# Side-chain swaps in a minibinder against an ABM domain-containing protein

Target, an ABM domain-containing protein: MTADSRPVNVPSPAVTFINIFEISAEHLDAFIAQWEQRAALMSTKSGFIDSRLHRARSTETRFQLVNVSHWESREAWEAATADPEFGRRTRAAQDGPQTQITSSPGLYDVAVEFPAAAAEPEAAHGNQELQGQ

Starting minibinder: SSLAEIAARDYVQLEALKFELFERLDRAAAEVMAGRATESDYDKVFVAAMKEFFRRAMDSPVSAGDALKLGDQLLDHYEERLARIRAR

The predicted pose of the binder on its target:
Amino acid sequence: MTADSRPVNVPSPAVTFINIFEISAEHLDAFIAQWEQRAALMSTKSGFIDSRLHRARSTETRFQLVNVSHWESREAWEAATADPEFGRRTRAAQDGPQTQITSSPGLYDVAVEFPAAAAEPEAAHGNQELQGQ
Amino acid sequence: SSLAEIAARDYVQLEALKFELFERLDRAAAEVMAGRATESDYDKVFVAAMKEFFRRAMDSPVSAGDALKLGDQLLDHYEERLARIRAR
């Protein structure tokens, strides 16, 4: 199989959920711990694939946390988030000392995918720049 | 001003949806109180309502904070009616 830098043209029902957080550095560790409890619940739900919470390398940037999670379908994500226990845990995080948290959630499809190129000897195919110049 | 107007209009629409979902929960809870449905049937109505709310909210320019507050009110409504069902 060879890697191709062109878009993969097979659509997937899977969705990507991304949430981007603005939060002060002093509240960051407490928020991550609370987020982990919500993610643990989500990880038990039908159609959950995986989730990663990314922490900014710099404390000076606006967006300090980015969650990227993958679900088998939009319906699976909607069903999981509709669990009343998820709502209760989300409410608890909002009512804590980190009440000044701004989140920007969204659902995304893969529009373009670039897998890594496979190693392929250019000389083996005889395709050289001199050929077309 | 048009971005502020769009967000305000979408907030009103999302709030109107919340009130429609309150009515759906009230009807489902009434069916349980009358013995024509179960608590599990009520829970399924709530899950469907919250799914519809999040679908509309995620497609909306309404801020995540405002959407979460409206969703929290829907959860409160569900829990209040559930408490009445269990207390009967």

All structures here are computer models, and every effect on binding is predicted from them rather than measured.

## Leu75→Tyr

Swapping Leu75→Tyr in the binder's third helix weakens the modelled interaction relative to the parent, the best design so far, which here is the starting sequence. Leu75 rests against the target's Pro84, Gly87 and Arg91. Glycine has no side chain, so it leaves a shallow hollow on a helix that a nonpolar group can fill. The tyrosine design cannot be placed reliably on the target, perhaps because the ring is too large for that hollow. Leucine stays.

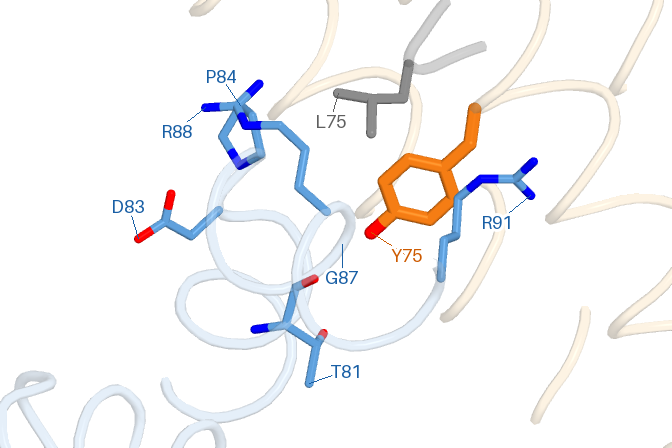
Leu75→Tyr, with the old side chain in gray, the new one in orange, and target Thr81, Asp83, Pro84, Gly87, Arg88 and Arg91 in blue. In every panel, a dashed line is a polar contact in that particular model; the text goes by what most predictions agree on, which may be fewer bonds.

## Arg55→Gln

Arg55→Gln, in the binder's second helix, is computed to be highly unfavorable. The parent's arginine makes a backbone hydrogen bond with target Arg74 and lies against target Glu78. Glutamine can also form hydrogen bonds, but this design has no dependable bound structure, which suggests that polarity alone is not enough here. The swap is dropped.

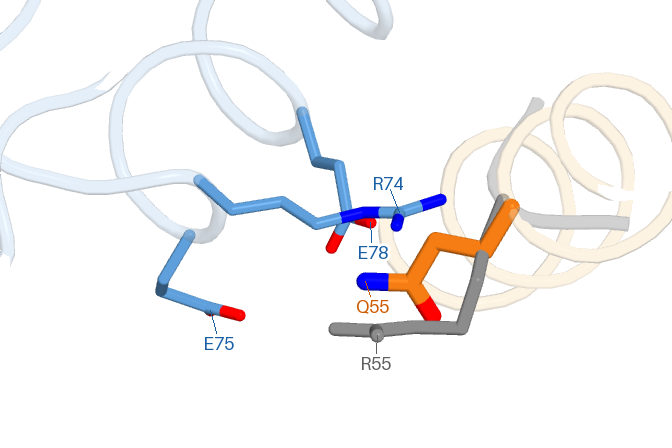
Arg55→Gln, overlaid on the parent's pose, beside target Arg74, Glu75 and Glu78.

## Leu75→Ile

With Leu75→Ile, the modelled interaction gets much weaker, and the parent is retained. Isoleucine matches leucine in size but branches at the β-carbon, next to the backbone. That shape may sit poorly over target Pro84 and Gly87, and it is also less suited to a helix. The binder's placement is too uncertain to distinguish these explanations.

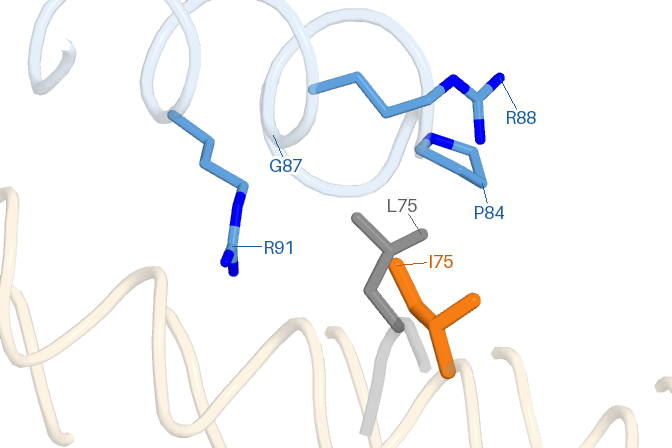
Leu75→Ile among target Pro84, Gly87, Arg88 and Arg91.

## Arg55→Lys

Arg55→Lys is expected to reduce affinity sharply and is not kept. Lysine preserves the positive charge that arginine holds near target Glu78, yet no clear binding arrangement emerges. Charge alone therefore seems insufficient. Arginine ends in a broad, flat group, and lysine's small, mobile tip may be a poor substitute for it.

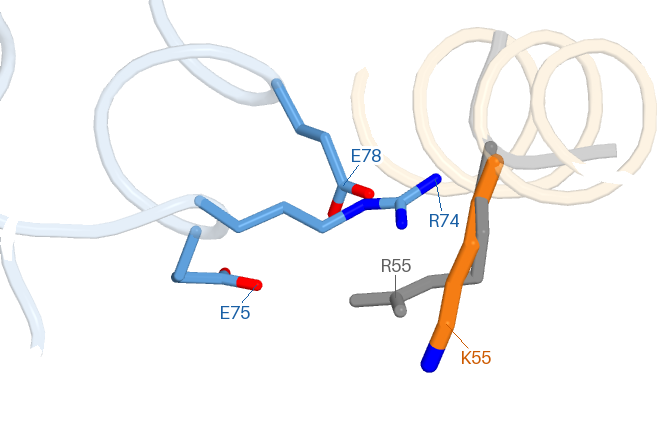
Arg55→Lys, superimposed on the parent's pose, with target Arg74, Glu75 and Glu78.

## Lys51→His

The modelled interaction weakens greatly with Lys51→His in the second helix. The binder's Lys51 forms a salt bridge with target Glu75 and lies along target Glu78 and Ala79. Histidine is shorter, more rigid and mostly uncharged, so it may supply neither the charge pair nor suitable packing, although its own contacts cannot be established. The parent is unchanged.

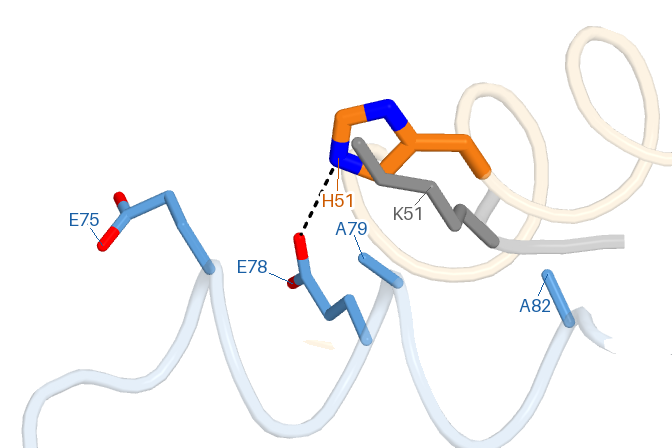
Lys51→His near target Glu75, Glu78, Ala79 and Ala82.

## Val47→Ile

Val47→Ile, also in the second helix, is computed to be unfavorable and is set aside. The parent's valine only grazes target Ala82, and the isoleucine design gives no trustworthy complex. The extra carbon might crowd the edge of the interface, but so faint a contact does not really explain the loss.

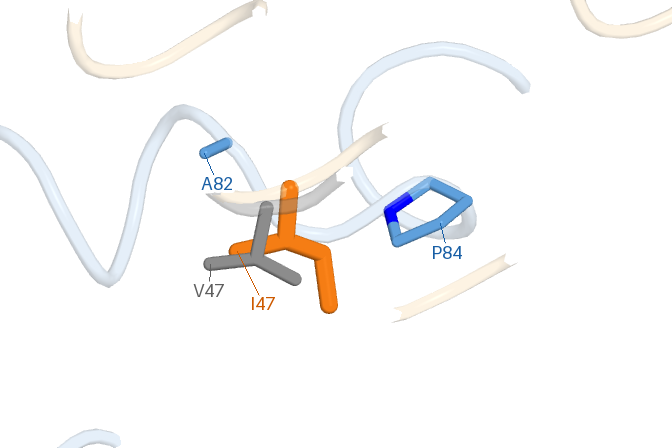
Val47→Ile beside target Ala82 and Pro84.

## Glu79→Leu

Lower affinity is expected from Glu79→Leu in the third helix. The binder's Glu79 forms salt bridges with target Arg88 and Arg91, which make a positive patch on one face of a helix. Leucine cannot pair with these charges, a likely reason for the loss, though its position is unresolved. Glutamate remains.

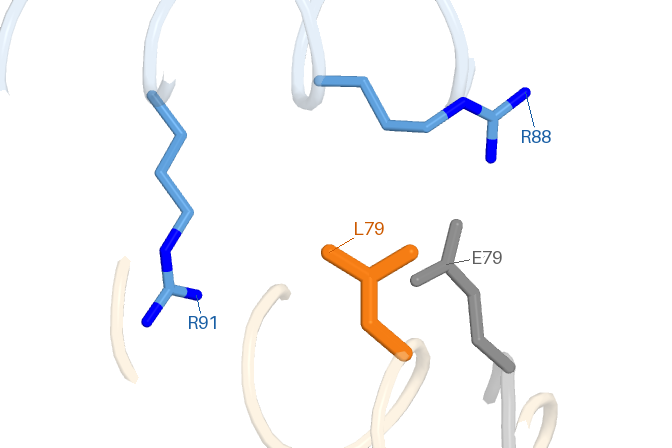
Glu79→Leu with target Arg88 and Arg91.

## Leu75→Val

Leu75→Val makes the modelled interaction far weaker and is discarded. Valine is shorter than leucine and may fail to reach target Pro84, Gly87 and Arg91, but there is no reliable structure to confirm this. Both β-branched replacements fare worse than bulky tyrosine, suggesting that this site depends on leucine's shape as well as its nonpolar character.

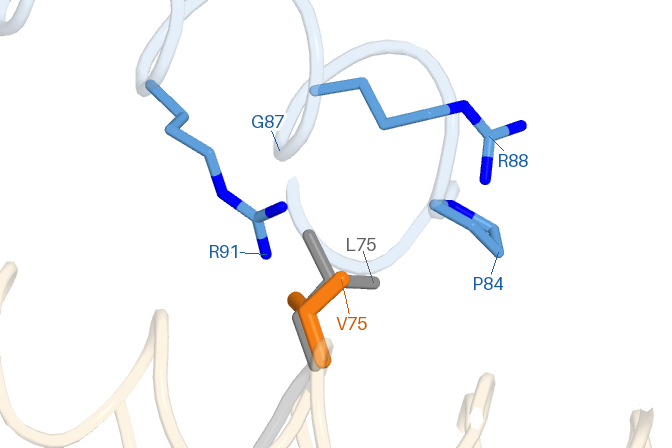
Leu75→Val, laid over the parent's pose, with target Pro84, Gly87, Arg88 and Arg91.

## Arg55→His

Arg55→His is computed to be highly favorable, and this design becomes the parent. Histidine keeps the backbone hydrogen bond with target Arg74 and the packing against target Glu78, and it adds a hydrogen bond to Glu78. Its compact ring plausibly holds a polar nitrogen in place with little loss of freedom. That reading also fits the poor results for flexible glutamine and lysine: geometry seems to matter more here than charge.

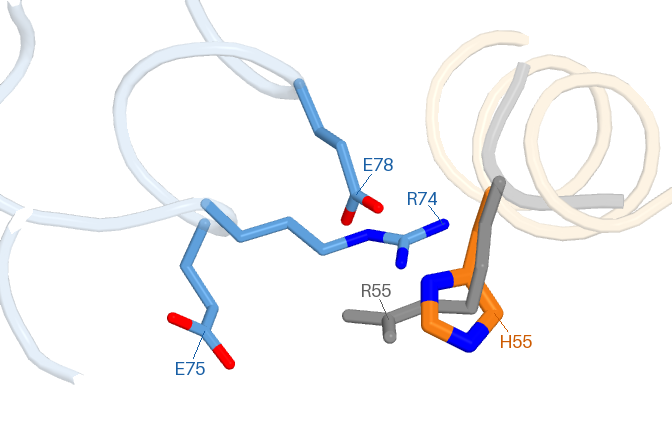
Arg55→His beside target Arg74, Glu75 and Glu78.

## Ala64→Gly

The modelled interaction gets stronger with Ala64→Gly in the third helix, and the swap is carried forward. Alanine sits against Pro105 on a target strand, whereas glycine only brushes target Ser103 and Pro105. Elsewhere, binder Phe54 loosens its contact with target Thr81. These changes do not account for a gain, and glycine usually destabilizes helices, but removing the methyl group may let the binder settle more comfortably.

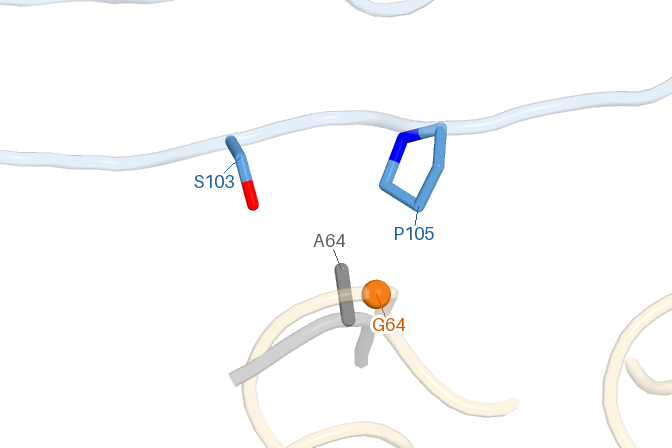
Ala64→Gly next to target Ser103 and Pro105.

## Asp72→Leu

Asp72→Leu, further along the third helix, is expected to enhance affinity and joins the parent. Although Asp72 forms a salt bridge with target Arg91 in the starting design, by this stage it only skims Arg91 and Gln94. Leucine packs against Arg91, and binder Leu68 gains contact with target Thr90 and Gln94. An arginine has a hydrocarbon stem as well as a charged tip, so the benefit probably comes from trading a marginal charge pair for broader nonpolar contact.

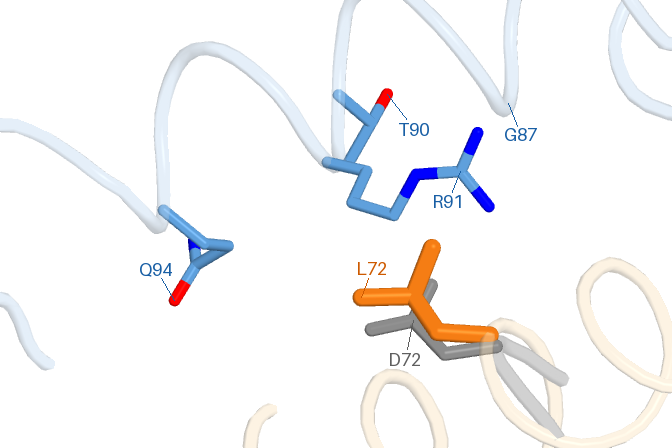
Asp72→Leu among target Gly87, Thr90, Arg91 and Gln94.

## Asp59→Met

A large drop in affinity is predicted for Asp59→Met in the second helix. The binder's Asp59 makes a salt bridge with target Arg74, which neutral methionine cannot reproduce, and the design finds no well-defined position on the target. This charge pair appears to be an anchor, so a nonpolar swap that helps beside one arginine need not help beside another. Aspartate is kept.

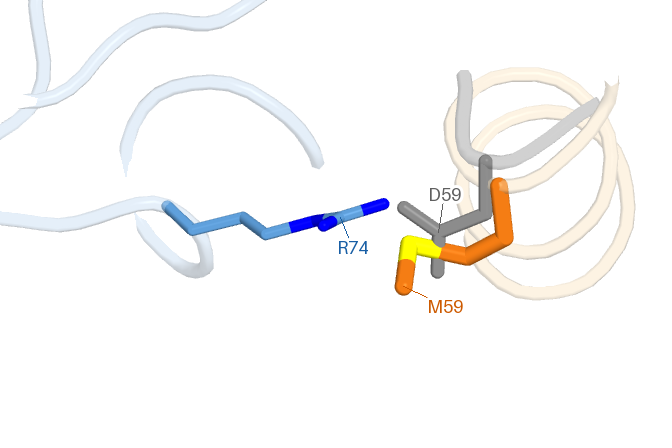
Asp59→Met, overlaid on the parent's pose, with target Arg74.

## Phe54→Ile

Phe54→Ile, in the second helix, strengthens the modelled interaction and gives the next parent. Phenylalanine lies against target Trp77 and, less consistently, Thr81. Isoleucine touches both and reaches target Ala82 too. Binder His55 gains a further hydrogen bond to target Arg74, while binder Lys51 and Met58 lose their packing against target Glu78 and Pro105, respectively. The smaller side chain may allow the helix to shift into a better overall fit.

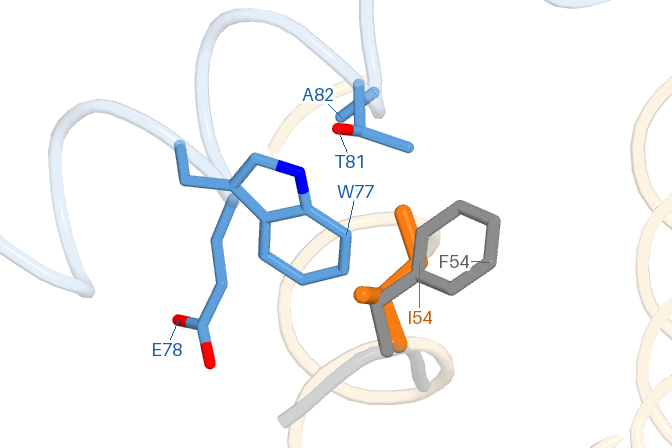
Phe54→Ile with target Trp77, Glu78, Thr81 and Ala82.

## Lys51→Ile

Lys51→Ile leaves predicted affinity essentially unchanged, so the parent keeps lysine. The salt bridge with target Glu75 disappears, but isoleucine retains contact with target Ala79 and adds Glu78, while binder Met58 returns to target Pro105. Better packing seems to offset the lost charge pair. Histidine, tried in an earlier parent, may have offered no such compensation.

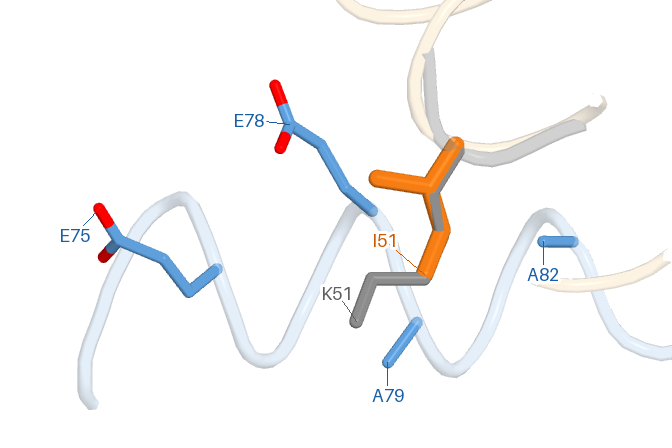
Lys51→Ile near target Glu75, Glu78, Ala79 and Ala82.

## Glu15→Leu

Glu15→Leu, in the binder's first helix, is computed to be about neutral and is not adopted. Neither side chain makes lasting contact with the target, which probably explains why so large a chemical change matters so little. Binder Leu68 loses touch with target Gln94 at no evident cost.

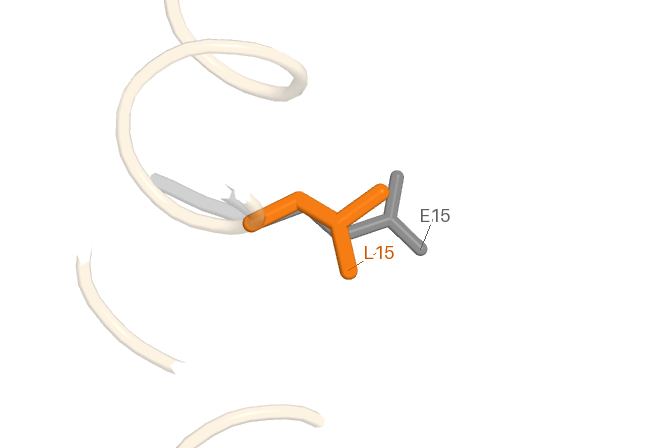
Glu15→Leu, with no target residue near enough to be shown.

## Val47→Ala

The modelled interaction is about as strong with Val47→Ala as without it, and valine stays. Valine lightly touches target Ala82 and Pro84, and alanine grazes only Ala82. Binder Lys51 regains packing against target Glu78 as binder Glu79 loses packing against target Arg88. Together with the earlier isoleucine result, this suggests an edge position that tolerates trimming better than added bulk.

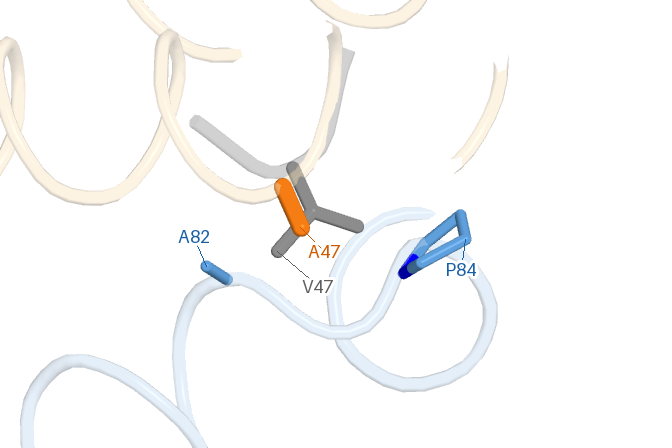
Val47→Ala beside target Ala82 and Pro84.

## Phe54→Ile + Arg55→His + Ala64→Gly + Asp72→Leu

The best design overall carries Phe54→Ile + Arg55→His + Ala64→Gly + Asp72→Leu. Its interface is modelled with confidence, and its predicted interaction is far stronger than that of the starting minibinder.

Final sequence: SSLAEIAARDYVQLEALKFELFERLDRAAAEVMAGRATESDYDKVFVAAMKEFIHRAMDSPVSGGDALKLGLQLLDHYEERLARIRAR

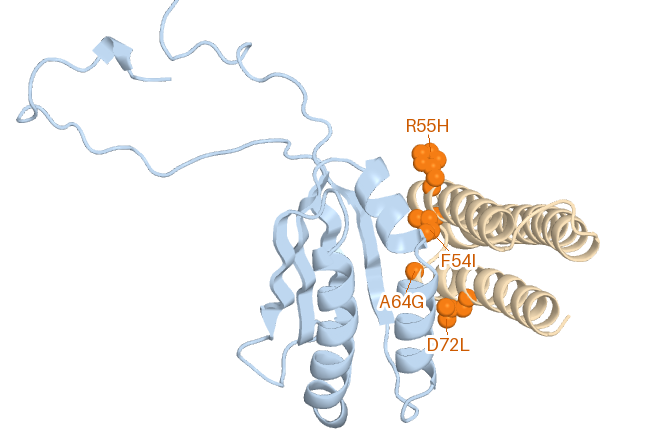
The whole final complex, with the target in pale blue, the binder in pale orange and the side chains that differ from the start as orange spheres.

## What this target wants from a binder

The predictions favor a binder whose second and third helices cover the target's helical surface from Arg74 to Gln94 and reach the strand around Gly106. Nonpolar side chains carry the center. Binder Ile54 and Met58 meet target Trp77, Met50 and Ile54 meet target Ala82, and Phe46, Leu75 and Tyr78 gather around target Pro84. Binder Leu68 and Leu72 extend this packing over target Thr90, Arg91 and Gln94.

Around that center, the models favor acidic side chains facing the target's arginines: binder Asp59 with Arg74, Asp76 with Arg91, and Glu79 with Arg88 and Arg91. On the binder, they also prefer a hydrogen-bonding histidine at 55 and glycine at 64, and they accept lysine or isoleucine at 51 and valine or alanine at 47.

The predictions argue against tyrosine or β-branched residues at binder position 75, glutamine or lysine at 55, histidine at 51, added bulk at 47, and nonpolar replacements for the acids at 59 and 79.